# A minibinder at the helix-and-loop surface of a ferredoxin domain

The binder covers a patch of two short helical stretches and their neighbouring loops, where nonpolar side chains lie among charged ones. This surface belongs to the target, a (2Fe-2S) ferredoxin domain-containing protein from Pseudonocardiaceae.

Target sequence: MAHVTVCRGCCCGTVKKHPEYDHDEQLRRLEAVAERSGGRVRVRTADCLDACENSNIVVVKPPGAKPVWLGLVLHDAVMDDLEQWLTTGGPLPAKLELNRVTPPAQSD

Starting minibinder, 72 residues: NPPFSEEEVYRVLERVRERLLRDGYSPEAVREAMEIVREKVEEMGAEAFSLFAKTEEELFEYIYEAARRMLN

Co-folded model of the target and the binder:
Amino acid sequence: MAHVTVCRGCCCGTVKKHPEYDHDEQLRRLEAVAERSGGRVRVRTADCLDACENSNIVVVKPPGAKPVWLGLVLHDAVMDDLEQWLTTGGPLPAKLELNRVTPPAQSD
Amino acid sequence: NPPFSEEEVYRVLERVRERLLRDGYSPEAVREAMEIVREKVEEMGAEAFSLFAKTEEELFEYIYEAARRMLN
Repeated sequence: MAHVTVCRGCCCGTVKKHPEYDHDEQLRRLEAVAERSGGRVRVRTADCLDACENSNIVVVKPPGAKPVWLGLVLHDAVMDDLEQWLTTGGPLPAKLELNRVTPPAQSD
Repeated sequence: NPPFSEEEVYRVLERVRERLLRDGYSPEAVREAMEIVREKVEEMGAEAFSLFAKTEEELFEYIYEAARRMLN
């Protein structure tokens, strides 16, 4: 089971920072992938992940692998790639390497 | 800070390509990786990368590391 955490706090998912983007549709698209997955993908939201400078943040924890933090998830092309990856599984696709960010290092 | 222009981003991409070649990656692998990078810049727009980096040097490091991961 892959776990997908969608940041929805601070600046993530807000019209203040990203007014042109349909943040609610973004979440609906990911939830639809989870629904179609037959239990292989689970989606949840979390308040502020302390990575607002790279909003919108989506964290994917694949089964048996380290979590991947994706930033600038603000374009339909990025969402298309993300949905395809969640559907097919496997290693992070090359196109999404350009959205990978380092998780916040400050917290204990 | 003002967003990066297309010119600034493409200048950084050329630096990344040259660095990957100096690192010893094959020219064909570098070409393929840089095509993916260019496609991403066109899809997201040059100014979107200002959200990841504030200076050309930070942008270079970000793109270089991502491209290196594509090659491995």

However believable they seem, all structures and binding effects here are computed, not measured. Each design is compared with the parent sequence, meaning the best-ranked sequence up to that point.

## Binder helices 3 and 4

Phe49, in binder helix 3, has no steady contact with the target. What does Phe49Arg do?

Result: Predicted binding is reduced, and the binder cannot be placed with confidence. Direct contacts do not explain this, though the aromatic ring may support the binder's own packing.

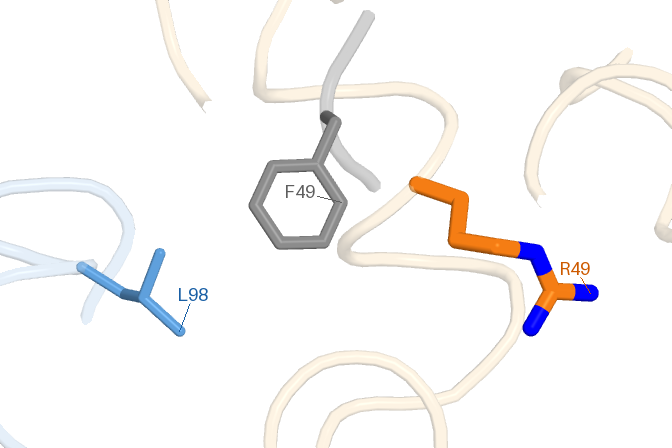
Phe49Arg near target Leu98, with the old side chain gray, the new one orange and target residues blue. Here and below, any dashes link polar atoms that lie close in one sampled model; the description keeps to bonds found in a majority of the models.

What if Phe49Asp puts a negative charge in place of that same non-contacting ring?

Result: Again predicted binding is reduced and the pose is uncertain. Both charges do poorly, which suggests that losing the ring is the problem. Phe49 stays.

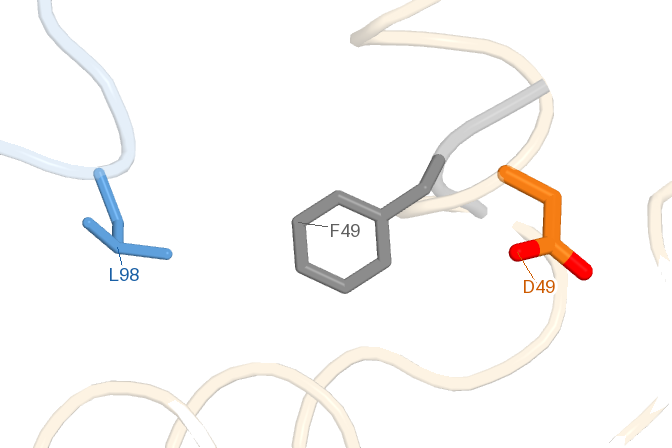
Phe49Asp, laid onto the parent's pose, near target Leu98.

Tyr62, in binder helix 4, rests against target Leu98 and hydrogen-bonds to its backbone. How does Tyr62His fare?

Result: Predicted binding is greatly improved, and this design becomes the parent sequence. His62 keeps the hydrogen bond without the packing. Binder Phe52 gains target Leu98 and Asn99, and binder Lys54 forms a salt bridge with target Glu53, while binder Met70 leaves target Glu97. The smaller ring may let its neighbours settle closer.

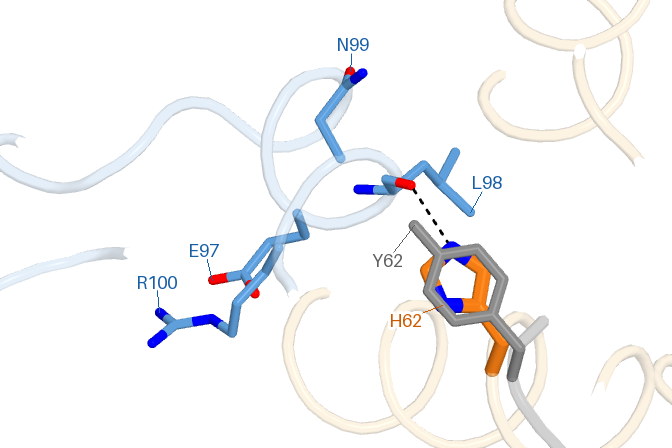
Tyr62His with target Glu97, Leu98, Asn99 and Arg100.

## Along the target's helices

Met44, in binder helix 2, lies against target His75 and Val78. What follows from the bulkier Met44Trp?

Result: Predicted binding is essentially unchanged, so Met44 remains. Trp44 adds target Leu72, Leu98 and Asn99, and binder Ile63 and Met70 gain target Leu98 and Glu97, respectively. However, binder Ile36 leaves target Ala94 and Lys95, and binder Glu39 loses its salt bridge to that lysine. The gains and losses appear to cancel.

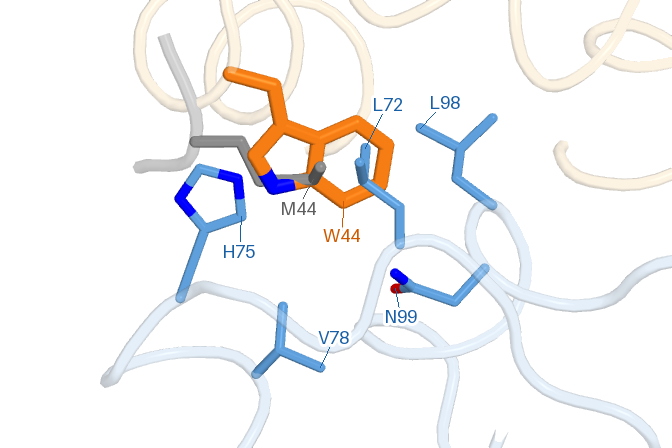
Met44Trp with target Leu72, His75, Val78, Leu98 and Asn99.

Met70, in binder helix 4, touches target Ala94 and Leu98. How does the branched side chain of Met70Leu compare?

Result: This substitution sharply reduces predicted binding. Leu70 keeps target Ala94 but meets Glu97 instead of Leu98. Methionine's flexible reach probably matters, beyond its being nonpolar.

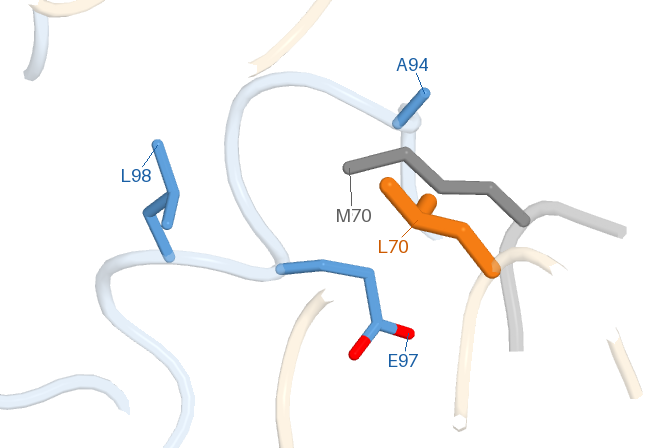
Met70Leu with target Ala94, Glu97 and Leu98.

What happens when Met70Gly removes the side chain that touches target Ala94 and Leu98?

Result: Predicted binding is greatly reduced. Gly70 makes no lasting contact with the target. Lost nonpolar packing is the likely cause, and glycine may also loosen the helix end.

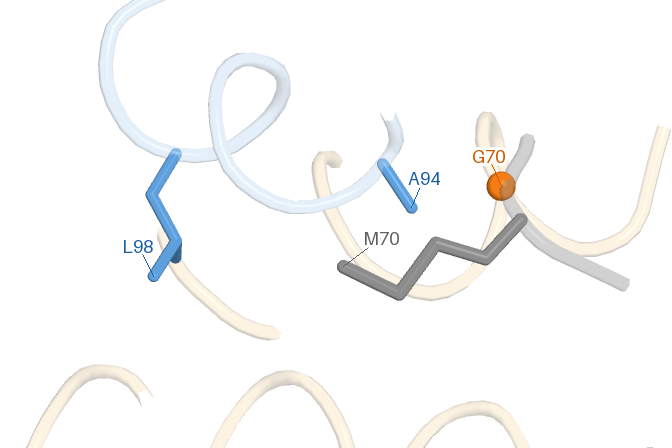
Met70Gly with target Ala94 and Leu98.

Binder Met44 still contacts target His75 and Val78. What is the effect of Met44Leu?

Result: Predicted binding is reduced. Leu44 reaches only target His75. Binder Phe49 and Phe52 lose target Leu98, and Phe52 also loses target Asn99, although binder Met70 gains target Glu97. A shorter, branched side chain may seat the binder less snugly.

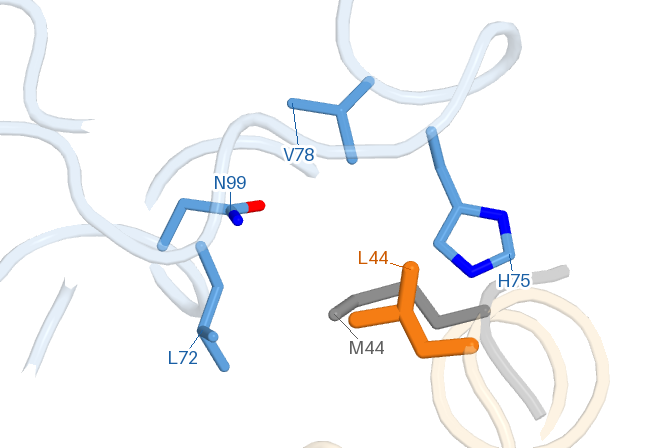
Met44Leu with target Leu72, His75, Val78 and Asn99.

And Met44Asn, which puts a polar amide where methionine meets target His75 and Val78?

Result: The design shows much reduced predicted binding. Asn44 keeps only target His75, and binder Phe49 loses target Leu98. Asparagine is probably too short and polar to cover target Val78.

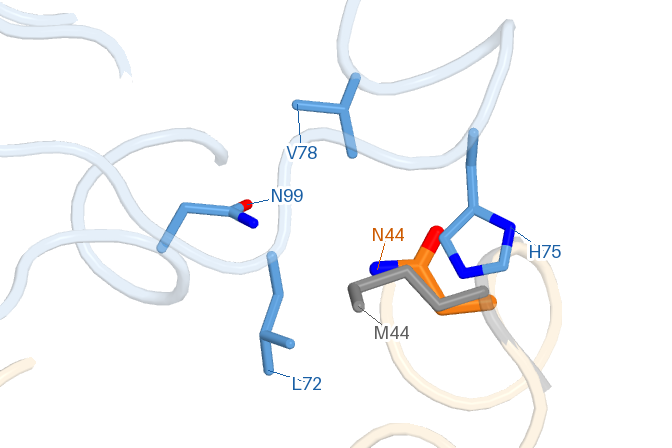
Met44Asn with target Leu72, His75, Val78 and Asn99.

Arg69, in binder helix 4, lies against target Glu97 and Arg100, close to the latter's like charge. What does the uncharged Arg69Leu do?

Result: Predicted binding is strongly reduced. Leu69 touches target Glu97 alone, and the salt bridge from binder Lys54 to target Glu53 disappears. Arginine's length and its charge near the target's Glu97 seem to outweigh any repulsion.

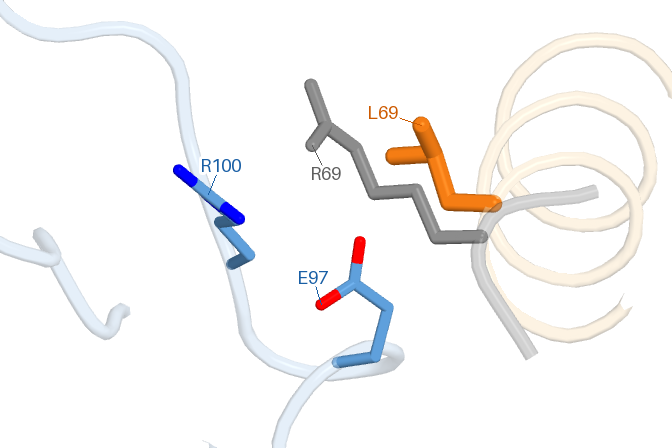
Arg69Leu with target Glu97 and Arg100.

Met70Tyr places an aromatic ring where methionine contacts target Ala94 and Leu98. How does it rank?

Result: Predicted binding is greatly reduced, so Met70 is retained. No reliable pose emerges to explain why, but a rigid ring may fit poorly here.

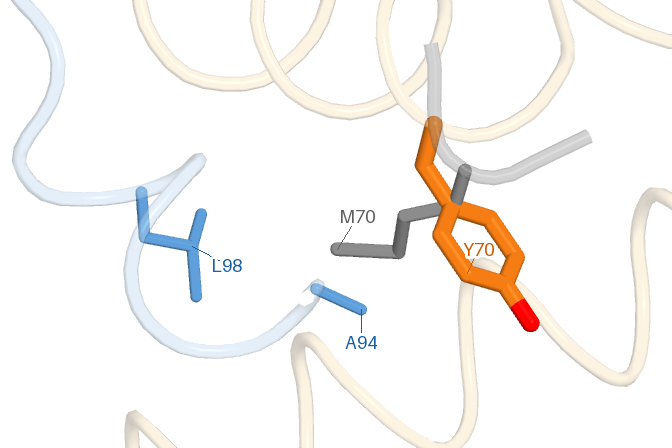
Met70Tyr with target Ala94 and Leu98.

## Where the target's loops meet its helices

Phe52, in binder helix 3, spans target Gly71, Leu72, Leu98, Asn99 and Val101. What comes of Phe52Ser?

Result: The substitution greatly reduces predicted binding. Ser52 only grazes target Asn54 and Leu72, presumably leaving a largely nonpolar patch uncovered.

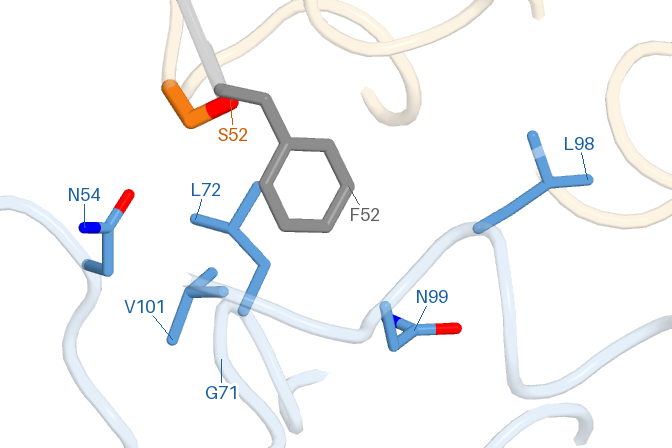
Phe52Ser with target Asn54, Gly71, Leu72, Leu98, Asn99 and Val101.

Lys40, in binder helix 2, lies along target Lys95 and Leu98, and hydrogen-bonds to target Asn99 and the Lys95 backbone. Does the charge-preserving Lys40Arg make a difference?

Result: Predicted binding is improved, and Arg40 joins His62 in the parent sequence. Arginine keeps those contacts, adds packing against target Val78 and forms a salt bridge with target Asp81. Its longer reach and broad charged tip likely repay the cost of sitting near the positive target Lys95.

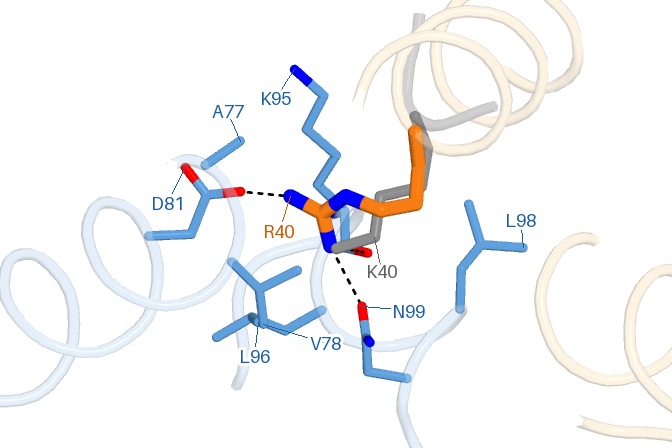
Lys40Arg with target Val78, Asp81, Lys95, Leu98 and Asn99.

In this parent, binder Met44 touches target Leu72, His75 and Val78, and its backbone hydrogen-bonds to that histidine. How does Met44Asn behave beside Arg40?

Result: Predicted binding is reduced. Asn44 retains only packing against target His75. Binder Arg40 loses its hydrogen bonds to the target, and binder Val37 leaves target Leu98. New contacts from binder Ala48, Leu51 and Met70 to target His75, Leu74 and Glu97, respectively, apparently do not compensate. Methionine may help position helix 2.

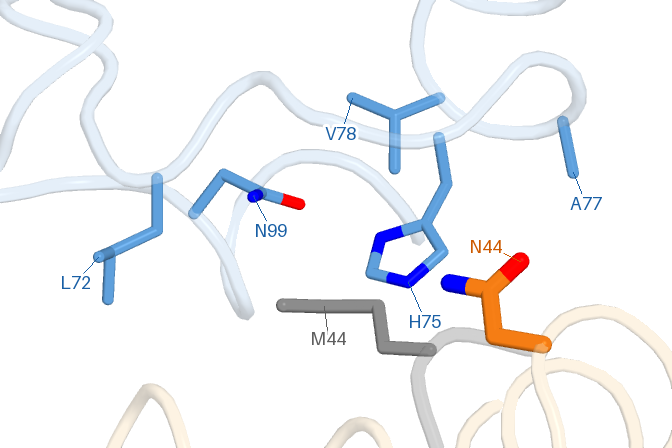
Met44Asn with target Leu72, His75, Ala77, Val78 and Asn99.

## The face of binder helix 3

Binder Leu51 just brushes target Asn54 and Leu72. What does Leu51Glu change?

Result: Predicted binding is about unchanged, and the parent keeps Leu51. Glu51 skims the same residues, so the position is probably exposed enough to tolerate a charge.

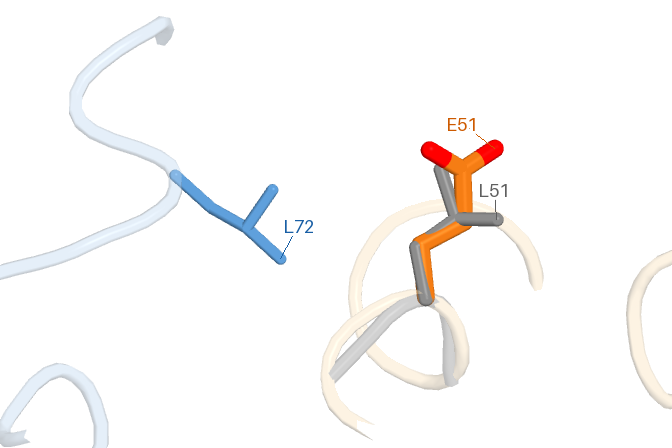
Leu51Glu near target Leu72.

Binder Phe49 now rests against target Leu98. How does Phe49Ile, a nonpolar exchange, fare?

Result: Predicted binding is reduced. Ile49 has no stable target contact, and binder Lys54 loses its salt bridge to target Glu53. Together with the charged variants, this suggests that the ring's size and shape matter.

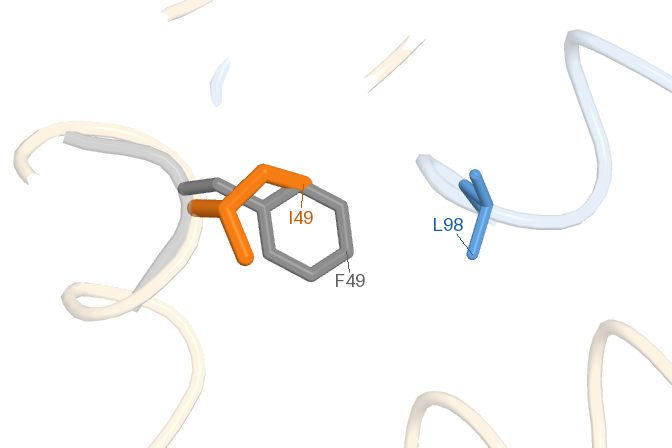
Phe49Ile near target Leu98.

Binder Phe52 still covers target Gly71, Leu72, Leu98, Asn99 and Val101. What happens with the flexible Phe52Met?

Result: The exchange reduces predicted binding. Met52 holds only target Leu72 and Asn99. Like serine, it seems unable to match the coverage of a flat ring.

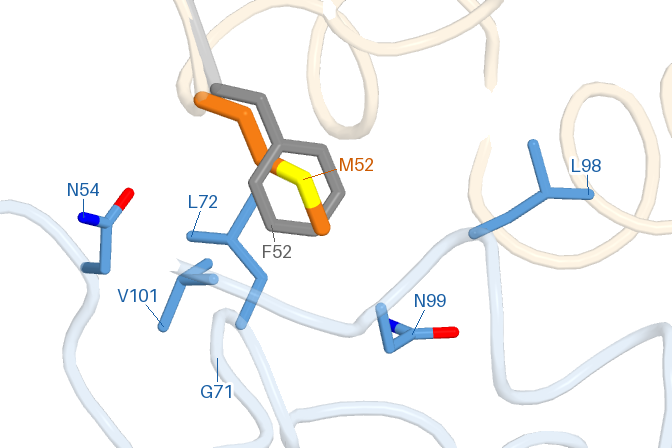
Phe52Met with target Asn54, Gly71, Leu72, Leu98, Asn99 and Val101.

## The whole interface

The best-ranked design in the series is Lys40Arg/Tyr62His. Its predicted binding is greatly improved over the start, and its interface is modelled with confidence.

Final sequence: NPPFSEEEVYRVLERVRERLLRDGYSPEAVREAMEIVRERVEEMGAEAFSLFAKTEEELFEHIYEAARRMLN

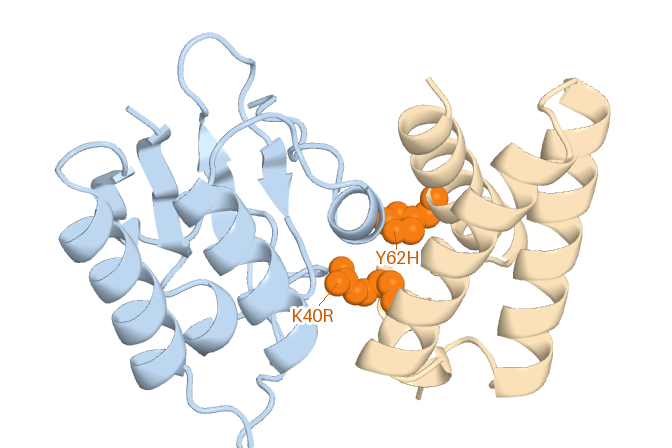
The final complex, with the target pale blue, the binder pale orange and the Lys40Arg/Tyr62His side chains as orange spheres.

The predictions favor a binder that surrounds target Leu98 with packing while hydrogen-bonding to the nearby backbone. On the binder, they prefer compact histidine to tyrosine at position 62, and arginine to lysine at 40, where it reaches target Asp81. They also favor keeping arginine at 69, which pairs with target Glu97 in the final model.

For nonpolar coverage, they favor phenylalanine at binder positions 49 and 52 and long, flexible methionine at 44 and 70. Tryptophan at 44 and glutamate at 51 are tolerated without gain. The choices to avoid, by these predictions, are charged or non-aromatic replacements for either phenylalanine, shorter side chains at 44 or 69, and a branched, aromatic or missing side chain at 70.